Designing a nanobody against homoserine dehydrogenase

The problem at this site is how to cover exposed hydrophobic side chains while satisfying the charges that lie among them. The surface belongs to homoserine dehydrogenase from Pseudomonadota, possibly a single domain of it, and consists of helices and neighbouring loops. All structures and outcomes here are computed, and none has been checked by experiment.

Target sequence: MEQQNIAIIGLGRVGAVFLERLLQLDKHGINIVCVAELKETSGRLLAQDNEVKIVDLAEMITISNEIEIIFDFTGDDKTRKTLRDKLALVNNHYTIVAPENIAKIIWAVMGNQIPFPDFHNEKGY

Starting nanobody: QVQLVESGGGLVQAGGSLRLSCAASGFTFSTYLMAWYRQAPGKEREWVAAIASKTGTTKYADSVKGRFTISRDNAKNTVYLQMNSLKPEDTAVYYCYVLSALEYWGQGTQVTVSA

Backbone model:
């Protein structure tokens, strides 16, 4: 049985809601390998409360061979570029860095009537 | 139908205290992380504090750490924010928030701290 191994970067309001939805899903088919959040946020607390592994970006890159998709909710073009550059440095060309607009599409496809949170601290995708 | 109703706001002098309450209904309160946010005029809404459902662990924004205490009473479906040593900078509308797939906000309660 194949699972989709994912990671999440940025657990502000947007990333936290995404994480919470994933934690409510049947675990069949999705595995959250790790999350990264530098600041004390509700999302970081949610991850701790559910024993989800919290790492920094360097550790995420070192284990990226186990991760198929990294969802980037930082809203920061510089973070996304850094992720892509660091993945390339370790010869990882298969891990997908999914920007926030991919998550918006996933949200819409999930058929929920709840609007996707759309506010960030910075310009992004 | 989910409802979050904040109360306890008002006008207070700097150095004073207020206790905010948020009565929740329409969902299984005890299983969700609850948080408080605030929004000052002309500013973005900012996170203030959160309390986890499983462990009861609390976290606070640096600006309020040591002055504010979040707590919950699962028997009453209520989350509280005890605000001590209030400063004019704490003046804002305070919002109760449930972190869930259904994401809900209260209407907000005004806190005004005069110098």
């Amino acid at each position: 049985m194949e699972q989709q191994n994912i990671a999440i970067i940025g657990l502000g309001r947007v990333g936290a809601v995404f994480l919470e939805r994933l934690l409510q899903l049947d675990k069949h088919g999705i595995n959250i390998v790790c999350v990264a959040e530098l600041k004390e946020t509700s999302g970081r607390l949610l991850a701790q409360d559910n024993e989800v592994k919290i790492v920094d970006l360097a550790e995420m890159i070192t284990i990226s061979n186990e991760i198929e998709i990294i969802f980037d909710f930082t809203g920061d073009d510089k973070t996304r570029k850094t992720l892509r550059d660091k993945l390339a440095l370790v010869n990882n060309h298969y891990t997908i860095v999914a920007p926030e607009n991919i998550a918006k599409i996933i949200w819409a496809v999930m058929g929920n009537q709840i609007p996707f949170p759309d506010f960030h601290n910075e310009k992004g995708y | 139908q989910v409802q979050l109703v904040e109360s306890g706001g008002g006008l207070v002098q700097a150095g004073g205290s207020l206790r905010l309450s948020c009565a929740a209904s329409g969902f299984t309160f005890s299983t969700y992380l609850m948080a408080w946010y605030r929004q000052a005029p002309g500013k973005e809404r900012e996170w203030v504090a959160a309390i986890a459902s499983k462990t009861g662990t609390t976290k606070y924004a640096d600006s309020v750490k040591g002055r504010f205490t979040i707590s919950r009473d699962n028997a009453k479906n209520t989350v509280y924010l005890q605000m001590n040593s209030l400063k004019p900078e704490d003046t804002a509308v305070y919002y109760c928030y449930v972190l869930s797939a259904l994401e809900y906000w209260g209407q907000g309660t005004q806190v005004t701290v005069s110098a």

Numbering runs sequentially along each chain, with no antibody scheme. In the starting model, the binder's CDR1 and CDR2 meet the target helix bearing L45 and D49, while CDR3 lies against the one bearing V17 and E20. Each step modifies the current lead, initially this starting design, and is compared with it.

Step 1. K54L/S100N: a much worse binder, by prediction. K54 in CDR2 packs against target D49, hydrogen bonds to it through the backbone and also bonds to N50, whereas S100 in CDR3 only grazes V17 and E20. Leucine offers no polar side chain to that polar patch, a plausible cost, but the variant has no reliable pose to inspect.

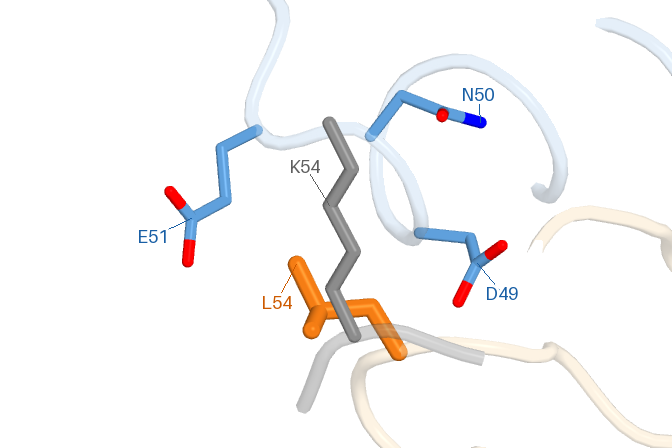
K54L near target D49, N50 and E51, with the old side chain gray, the new one orange and target residues blue. Dashes in these pictures mark polar contacts in a single prediction; some don't hold up in repeat predictions, and the text doesn't count them.

Step 2. The L33F/A101D variant shows far poorer predicted binding. L33 in CDR1 nestles against target S42, L45 and L46, where a rigid ring may not fit. A101 in CDR3 makes a backbone hydrogen bond to target E20, so aspartate could bring like charges together. With no trustworthy pose, either explanation remains possible.

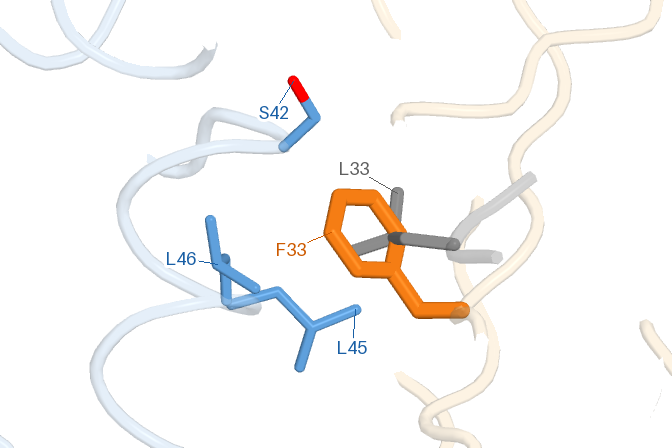
L33F beside target S42, L45 and L46.

Step 3. Applied to this binder, L33E/I51L/Y97G is predicted to be severely detrimental. The model cannot place the variant with confidence. Binder I51 only brushes target L45, and Y97 only brushes R13 and V17. That makes the carboxylate at 33, facing target leucines, the obvious suspect, although the other substitutions could disturb the nanobody's own fold.

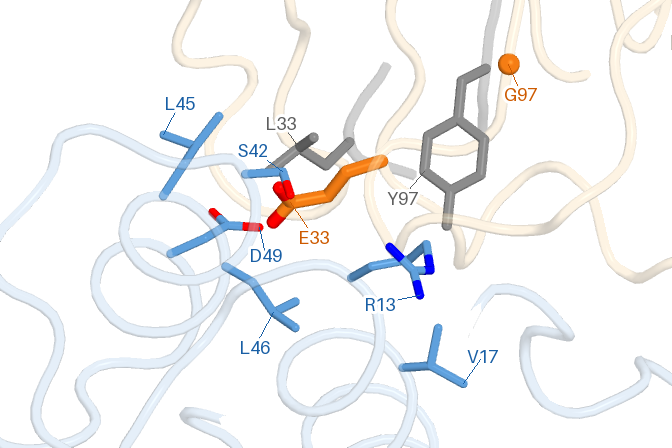
L33E and Y97G with target R13, V17, S42, L45, L46 and D49.

Step 4. Under S100P/A101L/L102G, computed affinity drops sharply. This rewrites the stretch of CDR3 where A101 meets target E20 and R21 and L102 rests on I114. Proline restricts the backbone, leucine adds bulk and glycine removes packing. No dependable pose emerges to show which matters.

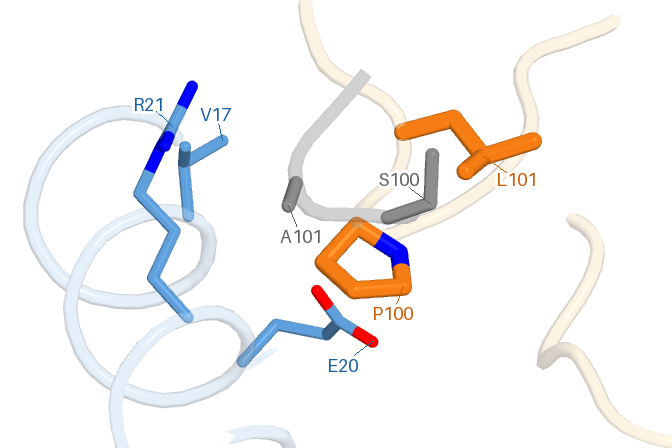
S100P and A101L near target V17, E20 and R21, overlaid on the earlier design's pose.

Step 5. Predicted binding after L33Y/K54T deteriorates badly, and the placement becomes uncertain. Tyrosine may crowd target L45 and L46, as phenylalanine might. Threonine is polar, but is shorter than lysine and lacks its positive charge beside target D49. The starting design remains the lead.

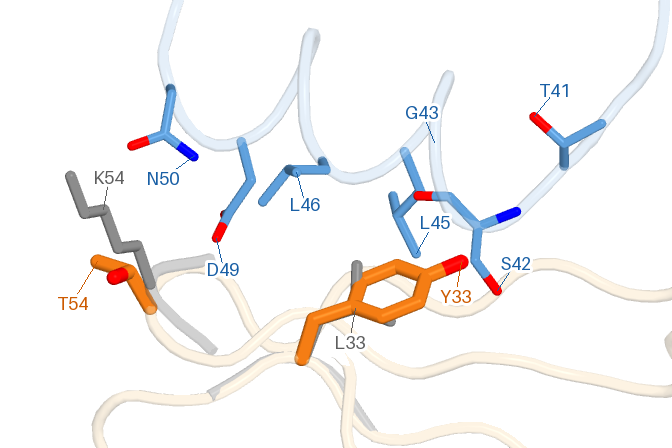
L33Y and K54T around target S42, L45, L46, D49 and N50, overlaid on the earlier design's pose.

Step 6. A35Y/A52N: a far weaker predicted binder, with no convincing pose. Binder A35 sits at the edge of contact with target S42, and A52 in CDR2 fits against L45 and D49. Both substitutions enlarge a methyl group, so crowding is a reasonable inference.

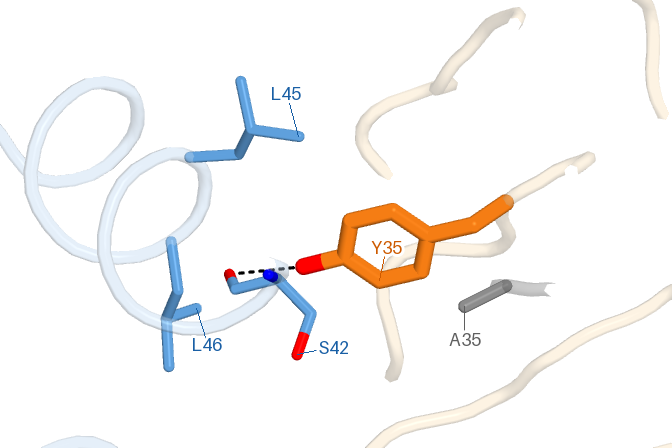
A35Y near target S42, L45 and L46.

Step 7. The L99I/A101G variant shows better predicted binding and becomes the current lead. In CDR3, residue 99 keeps target A16 and V17 but trades S42 and L46 for E20. G101 retains the backbone hydrogen bond to E20 and adds one to R21, which alanine merely packed against. Binder L102 now meets N112, and E103 adds packing to its salt bridge with R13. Glycine's flexibility may let the loop settle better, though neither substitution is tested alone.

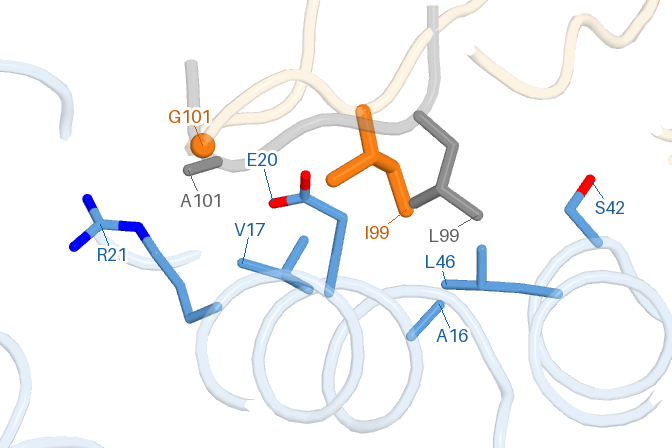
L99I and A101G with target A16, V17, E20, R21, S42 and L46.

Step 8. Applied to the new lead, A52L/L102E is predicted to be very harmful to binding. Leucine may be too large where A52 meets target L45 and D49, while glutamate replaces the nonpolar side chain resting on target N112 with a charge. The pose is too uncertain to separate these effects.

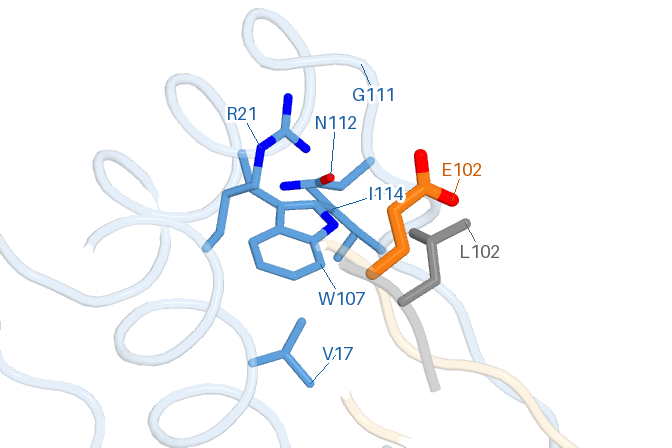
L102E among target V17, R21, W107, N112 and I114.

Step 9. Under I99L/L102G, predicted affinity holds roughly steady, so the lead is unchanged. Leucine at 99 covers the same target A16, V17 and E20 as isoleucine. G102 gives up packing on N112 and only skims E20 and I114, and G101 loses its bond to R21. Apparently either aliphatic residue serves at 99, and the side chain at 102 is dispensable here.

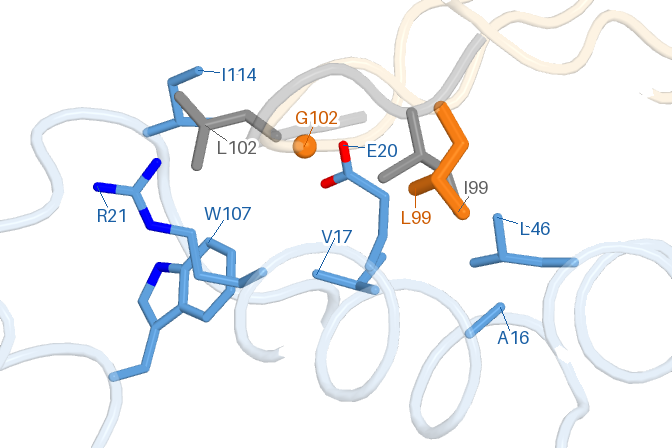
I99L and L102G near target A16, V17, E20, R21 and I114.

Step 10. Modelled binding after L33K/S100L worsens greatly, leaving no credible pose. Lysine puts a charge where L33 covers target L45 and L46, and leucine adds bulk where S100 hardly reaches E20. Both charges have now fared badly at 33, consistent with a hydrophobic requirement, though always alongside other substitutions.

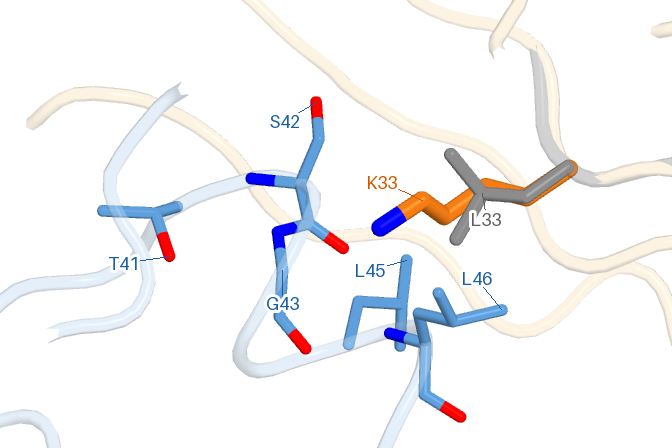
L33K by target S42, L45 and L46, overlaid on the earlier design's pose.

Step 11. S53A/E103G: a much poorer binder in the prediction. Alanine removes the CDR2 hydroxyl that bonds to target D49. Glycine removes the CDR3 salt bridge to R13, along with packing on R13 and V17. Stripping polar partners from both loops could explain why no firm pose is found.

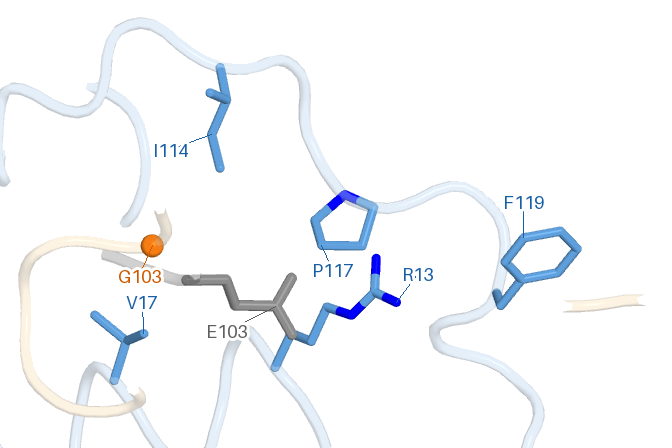
E103G with target R13, V17, I114, P117 and F119.

Step 12. The T31K/A52G/E103Q variant shows far weaker computed binding and no settled pose. T31 in CDR1 has no lasting target contact. Glycine at 52 loses the methyl against target L45 and D49, and glutamine at 103 keeps glutamate's shape without the charge that pairs with R13. Either loss could be responsible.

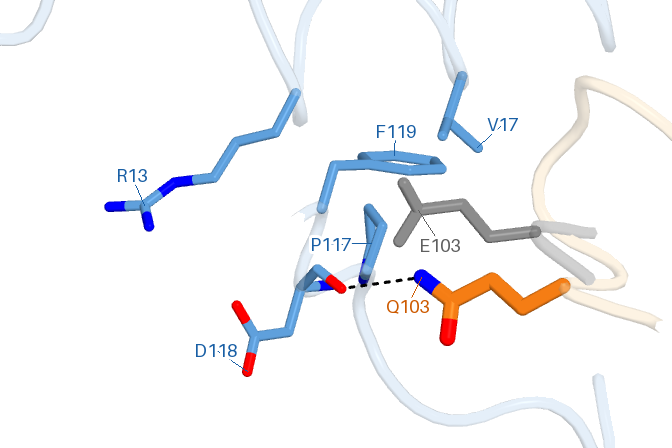
E103Q near target R13, V17, P117, D118 and F119.

Step 13. Applied to the current lead, T57I/Y97N is predicted to be detrimental. I57 in CDR2 still packs on target L45, while N97 loses tyrosine's faint contact with R13. The whole binder shifts: its T31 gains hydrogen bonds to Q24 and Y32 meets E20, but framework W47 leaves E40 and S42, and I99 leaves E20. The new contacts apparently do not repay those lost.

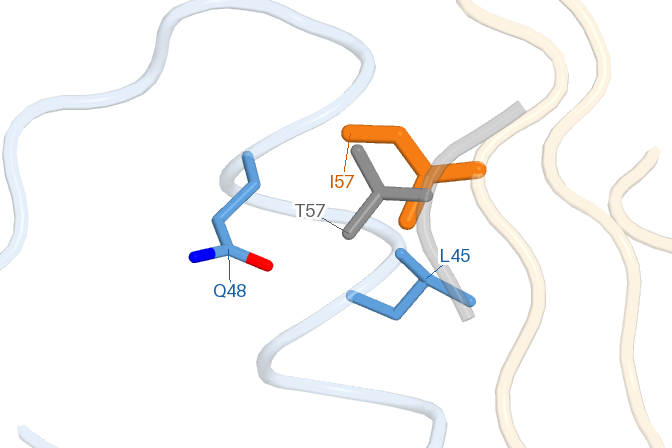
T57I beside target L45 and Q48.

Step 14. Under T28D/T57V/L102G, predicted affinity goes up, and this becomes the current lead. V57 keeps target L45, with a methyl in place of threonine's hydroxyl, which should suit a leucine neighbour. Residue 28 in CDR1 makes no stable contact before or after. G102 leaves N112 and lightly touches V17, I114 and P115, while binder Y104 gains packing on P115. The G101 bond to R21 and E103 packing on V17 are lost, so the contacts explain the gain only partly.

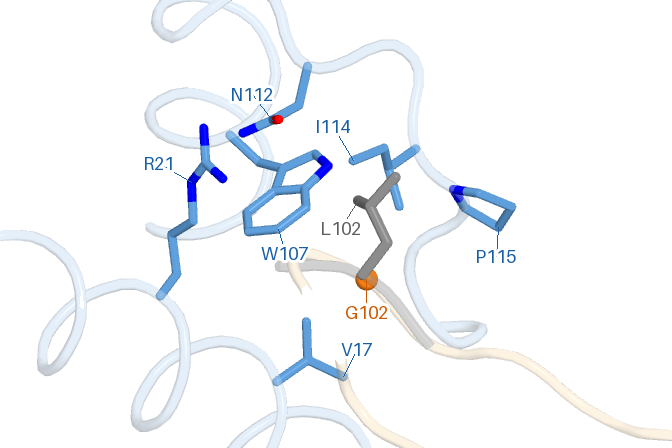
L102G amid target V17, R21, W107, N112, I114 and P115.

Step 15. Predicted binding after Y97N/S100A improves, and both substitutions are carried forward. N97 gives up tyrosine's marginal contacts with target R13 and V17, and A100 grazes E20 just as serine does. These contacts do not account for the benefit. Because Y97N is tolerated here, T57I looks the likelier culprit in step 13, although the backgrounds differ.

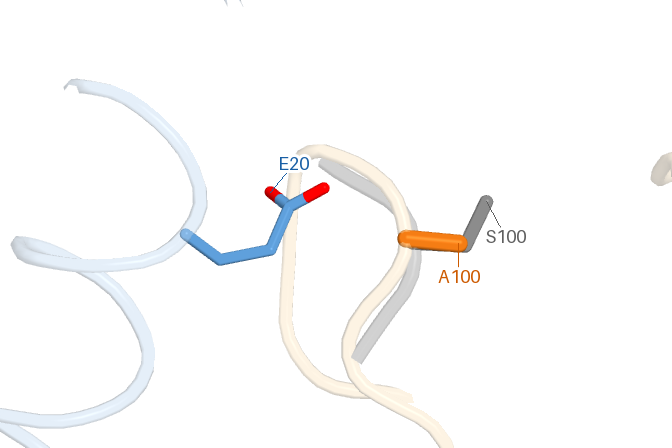
S100A next to target E20.

Step 16. L33G/A52D/Y104F: a far worse predicted binder, lacking a reliable pose. Glycine removes the side chain covering target S42, L45 and L46, and aspartate at 52 sets an acid against target D49. Both look more disruptive than losing the hydroxyl of Y104, which rests on P115.

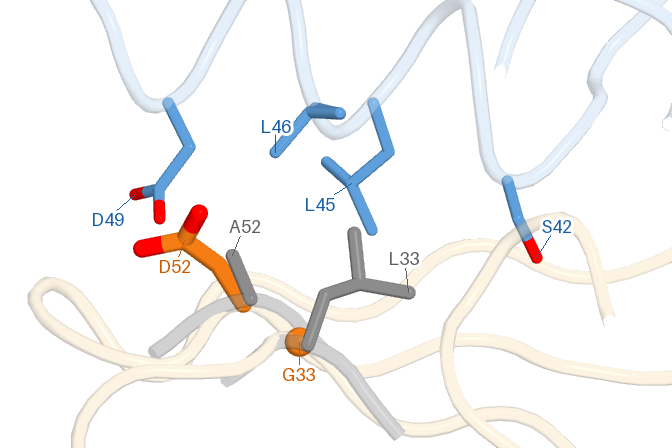
L33G and A52D with target S42, L45, L46 and D49, overlaid on the earlier design's pose.

Step 17. The T55G/V57K/Y104R variant shows much poorer predicted binding and cannot be placed securely. T55 in CDR2 bonds to target D49 through both backbone and side chain, and glycine has no hydroxyl to offer. Lysine and arginine put charges where V57 and Y104 cover target L45 and P115. Any of these could contribute.

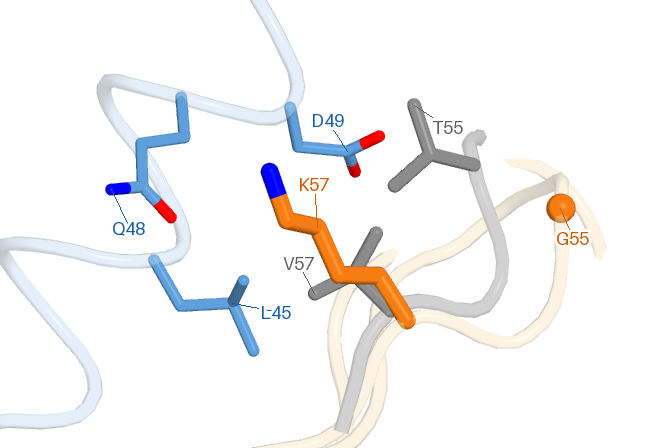
T55G and V57K near target L45, Q48 and D49.

The best design overall comes from step 15 and carries T28D/T57V/Y97N/L99I/S100A/A101G/L102G. It is predicted to bind far better than the start, with a confidently modelled interface.

Final sequence: QVQLVESGGGLVQAGGSLRLSCAASGFDFSTYLMAWYRQAPGKEREWVAAIASKTGVTKYADSVKGRFTISRDNAKNTVYLQMNSLKPEDTAVYYCNVIAGGEYWGQGTQVTVSA

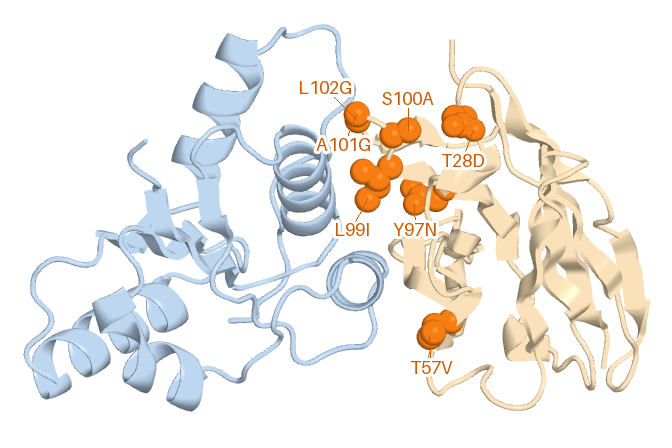
The final complex, with the target pale blue, the binder pale orange and side chains that differ from the start as orange spheres.

So what does this target want? Substitutions always come in groups here, so the preferences at single positions are inferences. Over target L45 and L46, the predictions favor modest nonpolar side chains: binder L33, with A52 and V57 also covering L45. Target D49 and N50 are served by the backbone and polar side chains of S53, K54 and T55. Alongside, W47 packs on E40 and T41 and bonds to S42, while K59 forms a salt bridge with E40.

In CDR3, the predictions favor isoleucine or leucine at 99 against target A16 and V17, and small residues from 100 to 102, with the final G101 backbone bonding to both E20 and R21. They also favor an acid at 103 for target R13, which binder Y37 and W105 pack against too. Y104 lies on target P115, and E103 makes a backbone hydrogen bond with that same proline.

The predictions argue against rings, charges or glycine at 33, departures from alanine at 52, removing the polar groups from 53 to 55, bulky residues at 35, 100 or 101, and neutralizing 103.